The target is a RelE/StbE family mRNA interferase toxin from a type II toxin-antitoxin system of Candidatus Nomurabacteria, possibly just one domain of it. The starting binder is a 124-residue nanobody.

Target sequence: MKIIPGKKFEKKVAKLPLVVQKALSSKLIIFVSNPFAVVLNNHQLHREKKQYRSINITADYRILYEQYDEDTVRLIDIDTHSNLY

Starting design: QVQLQESGGGLVQAGGSLRLSCAASEHTPSYLGLGWFRQAPGKEREFVAAILRIDGDTYYADSVKGRFTISRDNAKRTQYLQMSSLKPEDTAVYYCAAFVYDPDDPLKSYELYWGQGTQVTVSS

Folding the sequences together gives this model.
Amino acid sequence: MKIIPGKKFEKKVAKLPLVVQKALSSKLIIFVSNPFAVVLNNHQLHREKKQYRSINITADYRILYEQYDEDTVRLIDIDTHSNLY
Amino acid sequence: QVQLQESGGGLVQAGGSLRLSCAASEHTPSYLGLGWFRQAPGKEREFVAAILRIDGDTYYADSVKGRFTISRDNAKRTQYLQMSSLKPEDTAVYYCAAFVYDPDDPLKSYELYWGQGTQVTVSS
Repeated sequence: MKIIPGKKFEKKVAKLPLVVQKALSSKLIIFVSNPFAVVLNNHQLHREKKQYRSINITADYRILYEQYDEDTVRLIDIDTHSNLY
Repeated sequence: QVQLQESGGGLVQAGGSLRLSCAASEHTPSYLGLGWFRQAPGKEREFVAAILRIDGDTYYADSVKGRFTISRDNAKRTQYLQMSSLKPEDTAVYYCAAFVYDPDDPLKSYELYWGQGTQVTVSS
């Protein structure tokens, strides 16, 4: 699996606390191995965002991603769940 | 392309210990983390342990906490999984992995590279 971070995603990650950046790295390692591992709480979003899926990074932070093709995902956004949903 | 080579697998009695090694074929300056995964017969591959490059913080699956220790030796480009208090349920093929970021790729992608796997069998 190949993970392509979008420009918006990269900019937001750079401003996050280091503890969240570390959690991101650890969860991405799990994600590439098993995208639907229980700890990730991977689920499709609703309505206008149906093309996106969400995974948990910490208790509060989430990633939005989209499946680009069978072997490639694009990371779209990262923020707290209240700011994303 | 990085190639990973595991060693140290084998047959061990319950309560015993093993140390798995994973050597990289070349320097990987862009890696973000190293890890171990395992797959038992008839089960999905599961996360075992990871060590992050930035500060060496470690993460473990709940099933192995307190019994397994991941470490690395950057000079030898090698990571280790020290397994202690082994149980029959730890029987699996163990895969090492490197989570790599290529800053020179125009798409700036992350990729996971896998070893070939090494069998660990824990007899009762």

Residues are numbered sequentially along each chain, without an antibody numbering scheme. All structures here are computed, and every verdict on binding comes from prediction rather than measurement.

The nanobody sits across a helix and a strand. Its CDR2 meets target K22, S25 and S26 on the helix, with D55 and D57 forming salt bridges to K22. Framework residues F37, F47 and W114 join CDR3 residues F99 and L112 in covering target L28, I29, I30, V32 and S33. CDR3 also runs along the strand, where Y110 makes a backbone hydrogen bond with target I3. Each round alters the parent, meaning the best design so far.

## Round 1

What does G33H/L52P/F99Y, one swap in each CDR, do to the starting design?

The modelled interface deteriorates sharply. In the parent, G33 grazes target I29, L52 lies against target K22 and S25, and F99 covers target L28 and I29. The variant has no reliable pose. Added bulk, a proline's backbone constraint or a hydroxyl in a greasy patch could each be responsible.

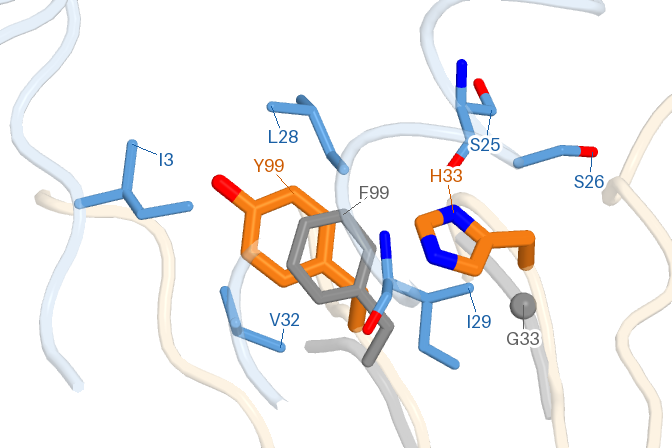
F99Y and G33H near target S25, L28 and I29, with old side chains gray, new ones orange and target residues blue. The close-ups each come from a single predicted structure, whose polar contacts are dashed; the text follows the consensus of the predictions, so the two can differ.

## Round 2

How does Y101E/Y110F/L112D, all in CDR3, fare?

It is predicted to be severely damaging. Y101 lies near target E10, Y110 against target I3 and P5, and L112 against target V32. The new contacts are uncertain, but one acid facing another and a charge on a hydrophobic patch are both plausible liabilities.

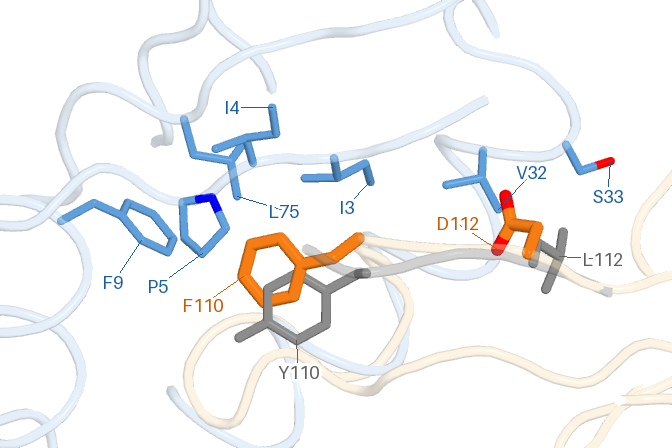
Y110F and L112D, overlaid on the parent's pose, near target I3, P5 and V32.

## Round 3

What about Y110M alone?

This CDR3 swap is computed to be unfavorable. Methionine keeps the backbone hydrogen bond to target I3 and still packs against I3 and P5. The contacts do not explain the decline, though a flexible chain may cover this surface less well than a ring.

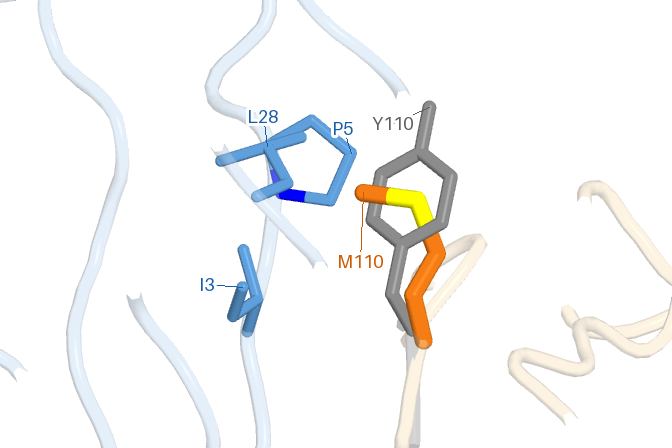
Y110M beside target I3, P5 and L28.

## Round 4

What happens with L52Y/S109Y/Y110M?

The combination is predicted to destabilize the complex. Tyrosines replace CDR2's L52, on target K22 and S25, and CDR3's S109, on target K2. No pose can be trusted, and since Y110M already costs something alone, the rings' effect is unclear.

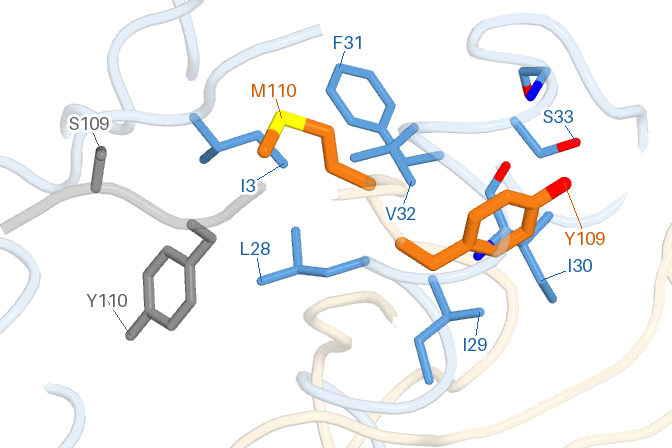
Y110M and S109Y, overlaid on the parent's pose, with target I3, L28 and V32.

## Round 5

How does L52Y/L112R compare with the parent?

It is computed to be strongly unfavorable, so the starting design remains the parent. Both leucines rest on the target's helix, at K22 and S25 and at V32 respectively. With no dependable pose, crowding by tyrosine and a misplaced arginine charge are only conjectures.

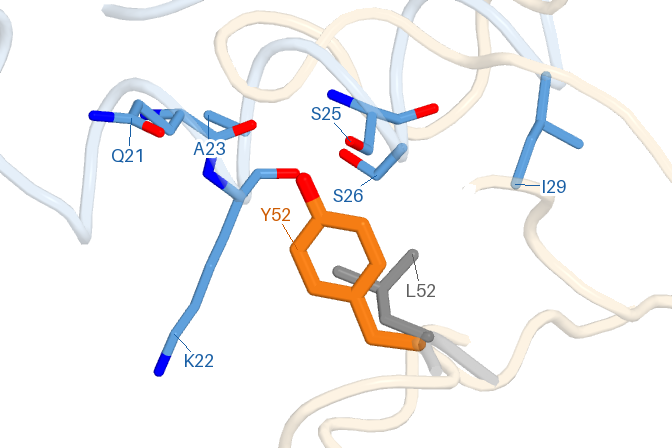
L52Y, overlaid on the parent's pose, near target K22, S25 and S26.

## Round 6

What comes of Y101R/K108G/Y110M in CDR3?

The modelled interface improves, and all three swaps carry forward. Where Y101 only brushed target E10, arginine forms a salt bridge. G108 stays at the edge of target I3 and P5, as lysine did, and M110 keeps its hydrogen bond. Because Y110M alone was unfavorable, the gain probably comes from the charge pair, the glycine or both.

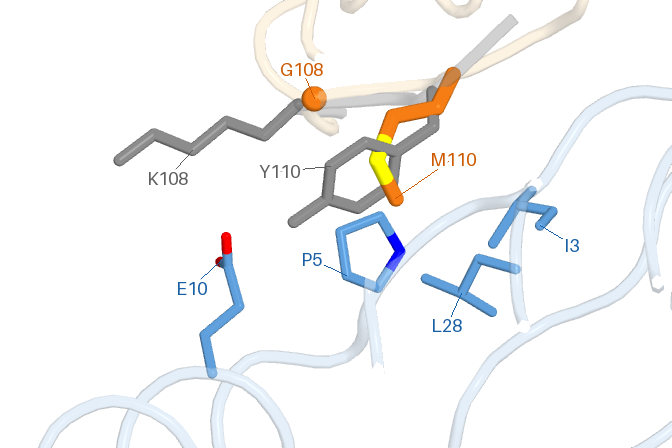
Y110M and K108G with target I3, P5 and E10.

## Round 7

How does the new parent respond to G33A/L52V/F99L, spread over the three CDRs?

The set is predicted to be advantageous and becomes the parent. A33 now packs against target I29, and V52 adds target S26 to its contacts. L99 keeps target L28 and I29 but releases V32. Binder I54 gains target L18 and K22, and M110 gains target L28, while binder E44 loses a hydrogen bond to target N34. Together, these modest size changes may let the helix settle closer.

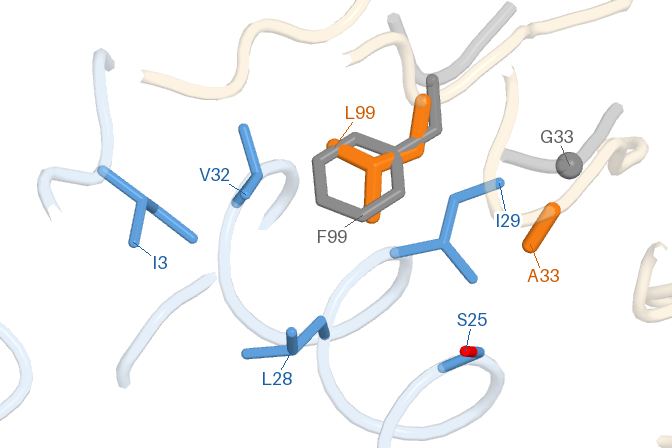
F99L and G33A around target L28, I29 and V32.

## Round 8

What is the effect of T28I/E111S?

The pair is predicted to stabilize the complex, and both swaps are kept. CDR1 position 28 has no lasting target contact either way, and CDR3 position 111 only skims target M1 before and after. The contacts leave this gain unexplained.

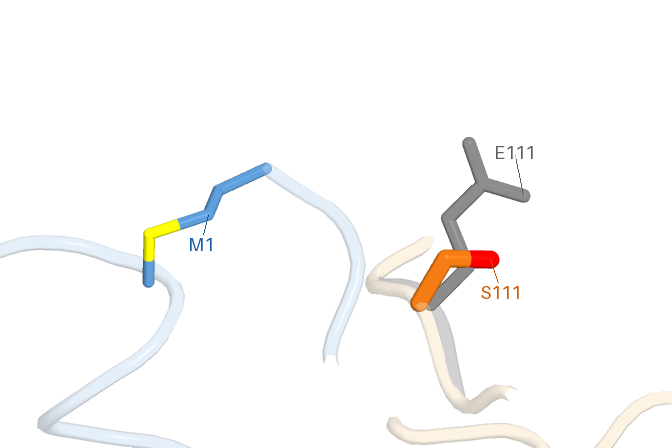
E111S beside target M1.

## Round 9

Where does L32N/A33H/L112I leave the design?

The modelled interface deteriorates badly. In CDR1, N32 loses a light touch on target S25, and H33 trades target I29 for S25. In CDR3, I112 holds only target V32, whereas leucine also reached I29 and S33. Binder V52 and I54 lose contacts too. Uncovering the hydrophobic target I29 is a likely cost.

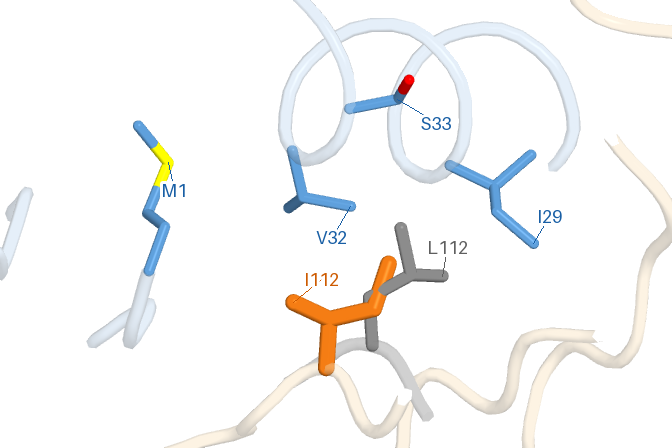
L112I with target I29, V32 and S33.

## Round 10

How does V52I/Y59Q/G108R turn out?

It is predicted to destabilize the complex greatly. In CDR2, I52 and the unchanged I54 both lose target K22, while Q59 still meets target S26. CDR3's R108 gains a salt bridge to target E10, but that evidently cannot offset the rest, perhaps looser CDR2 packing or the loss of glycine's flexibility.

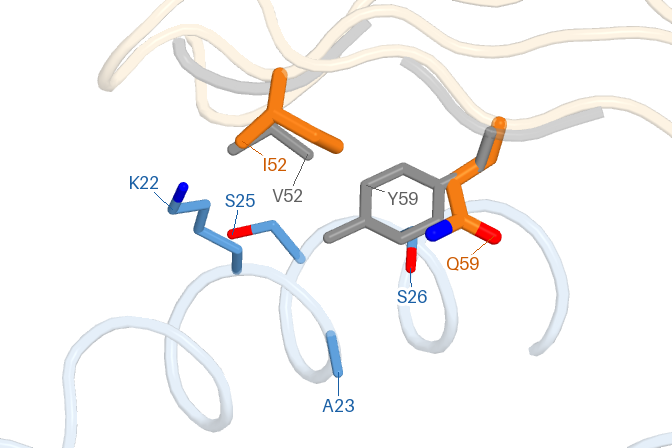
V52I and Y59Q near target K22, S25 and S26.

## Round 11

What follows from L32F/A33L/L34V in CDR1?

The trio is computed to be highly unfavorable. F32 reaches target L28, L33 stays on target I29, and V34 loses its faint contact with that residue. Binder L112 gains a backbone hydrogen bond to target M1, but F47 slides from target I30 to I29, and V52 loses target K22 and S26. Extra bulk may be displacing the helix.

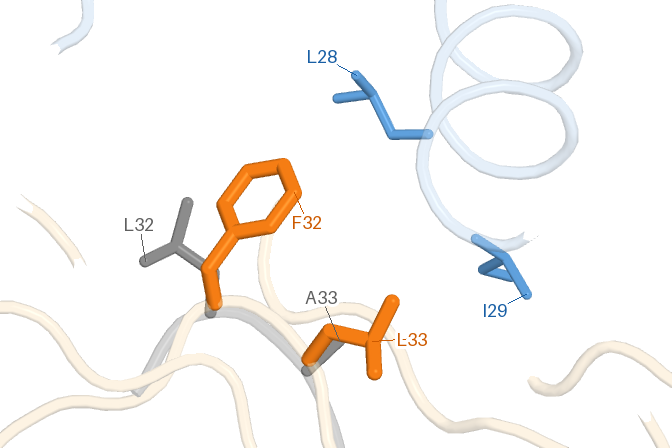
A33L and L32F near target L28 and I29, with the parent overlaid on the new pose.

## Round 12

And Y31R/S109T?

This pair is predicted to be damaging. CDR1 position 31 makes no persistent target contact with either side chain, and CDR3's T109 packs against target K2 as serine did. The contacts offer no reason for the loss.

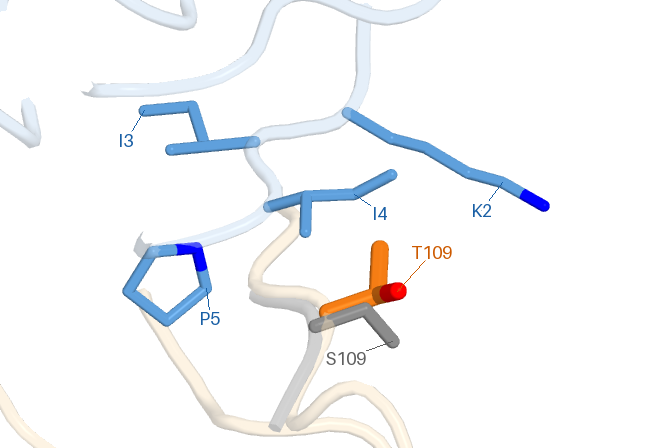
S109T beside target K2 and I3.

## Round 13

What does L34I/G108V do?

The modelled interface deteriorates markedly, despite a new salt bridge from binder D105 to target K2. CDR1's I34 still grazes target I29, while CDR3's V108 brushes target P5 but no longer I3. Such small contact changes explain little, and the branched side chains may instead strain the binder's backbone.

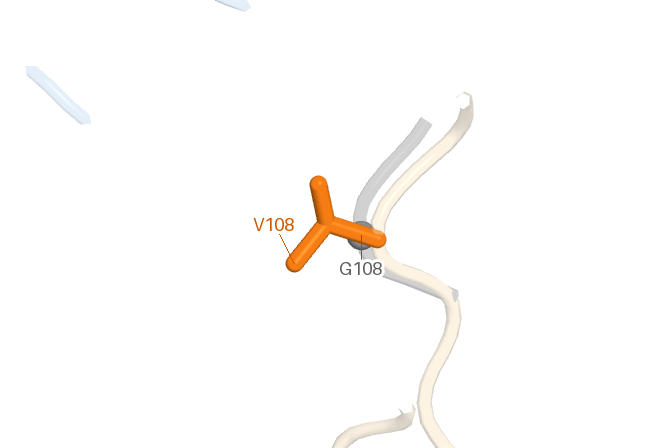
G108V, with no target residue close enough to draw.

## Round 14

How does the complex respond to G35W/Y59F?

The pair is predicted to be very damaging, and the pose shifts. In CDR1, W35 packs against target I29 and V32 and hydrogen-bonds to S33, where glycine barely reached I29. CDR2's F59 adds target I29 to S26. However, binder F37 loses target I29, F47 moves from target I30 to S33, and V52 loses target K22. Tryptophan plausibly makes its contacts by displacing established ones.

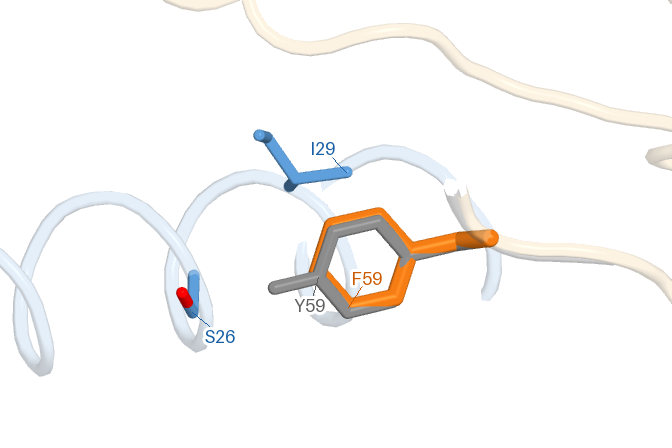
Y59F near target S26 and I29, with the parent overlaid on the new pose.

## Round 15

What does the single CDR2 swap G56D bring?

It is computed to be favorable and is carried forward. Neither residue makes a steady target contact. Aspartate might shape the loop or strengthen its attraction to target K22, which the neighboring D55 and D57 engage, but no direct contact shows this.

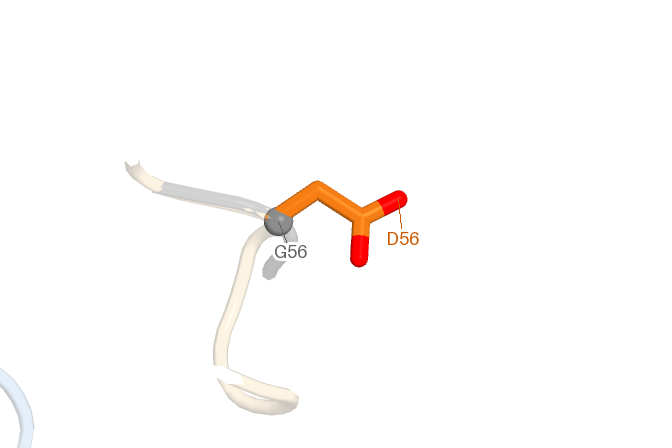
G56D, with no target residue within drawing range.

## Round 16

What is the outcome of P29D/S109T/L112M?

The modelled interface improves, giving a new parent. CDR1 position 29 stays clear of the target, and T109 remains on target K2. CDR3's M112 keeps target I29 and V32 but drops S33, and binder I54 loses target L18. The gain has no evident source in the contacts. S109T also appeared in an unfavorable pair, so its own effect is unresolved.

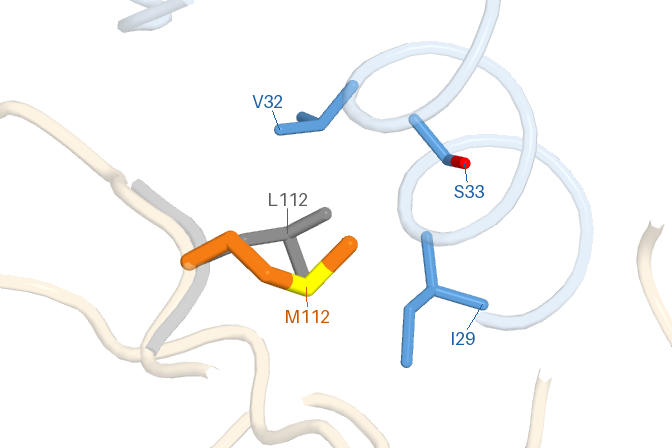
L112M against target I29, V32 and S33.

## Round 17

How does D57E/L107F perform?

It is predicted to be tolerated, with no clear change, and the parent stays. CDR2's E57 preserves the packing and salt bridge with target K22, suggesting that either acid can serve. CDR3's F107 only skims target I4 and P5, where leucine packed against I4.

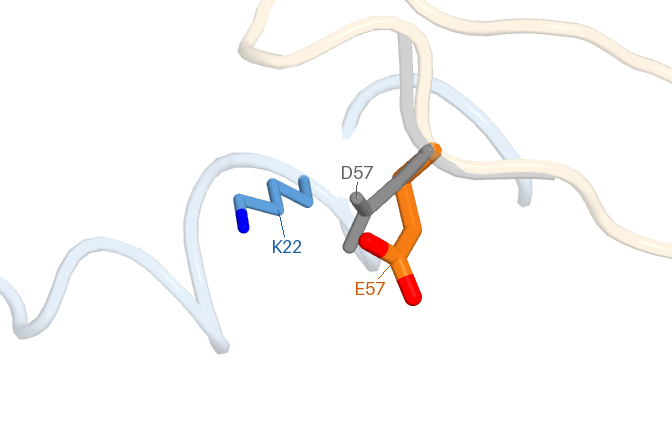
D57E beside target K22.

## Round 18

What results from L34T/I54E/M110D, one swap per CDR?

The set is predicted to destabilize the complex severely. T34 still grazes target I29. E54 keeps target K22, exchanges Q21 for L18 and hydrogen-bonds to S25. D110 retains the backbone bond to target I3 but loses its packing on I3 and P5, a hydrophobic surface ill suited to an acid. Binder Y59 also loses a hydrogen bond to target A23, and T109 leaves target K2.

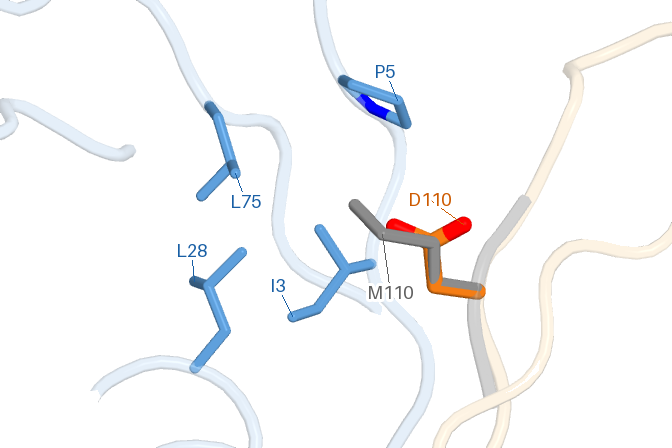
M110D near target I3, P5 and L28.

## What this target wants

The best design comes from round 16. It carries T28I/P29D/G33A/L52V/G56D/F99L/Y101R/K108G/S109T/Y110M/E111S/L112M, and its confidently modelled interface is predicted to be far better than the starting one.

Final design: QVQLQESGGGLVQAGGSLRLSCAASEHIDSYLALGWFRQAPGKEREFVAAIVRIDDDTYYADSVKGRFTISRDNAKRTQYLQMSSLKPEDTAVYYCAALVRDPDDPLGTMSMYWGQGTQVTVSS

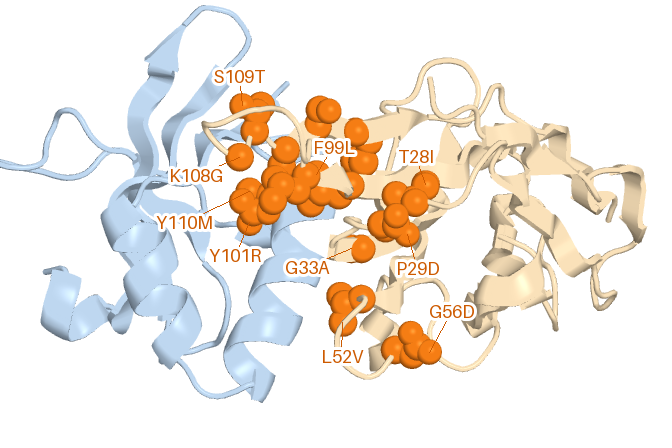
The final complex, with the target pale blue, the binder pale orange and side chains that differ from the start as orange spheres.

The predictions favor close hydrophobic cover of target L28, I29, I30 and V32, supplied by binder A33, F37, F47, L99 and M112, with W114 on target S33. Further along the helix, they favor compact V52, I54 on target Q21 and K22, and Y59, which hydrogen-bonds to the backbone of target A23. Charge suits the edges: acids at binder 55 and 57 for target K22, and arginine at 101 for target E10. Aspartate at 56 is also favored, without direct contact.

On the strand, binder 110 needs its backbone bond to target I3 and a large, mostly nonpolar side chain over I3 and P5. The best design has methionine there, although tyrosine is favored in the only direct comparison.

The predictions discourage bulk at binder 33, 35 and 52, charges at 110 and 112, and replacing L34 or G108, though these lessons all come from grouped swaps. They also warn against gaining a new contact at the expense of established packing on the helix.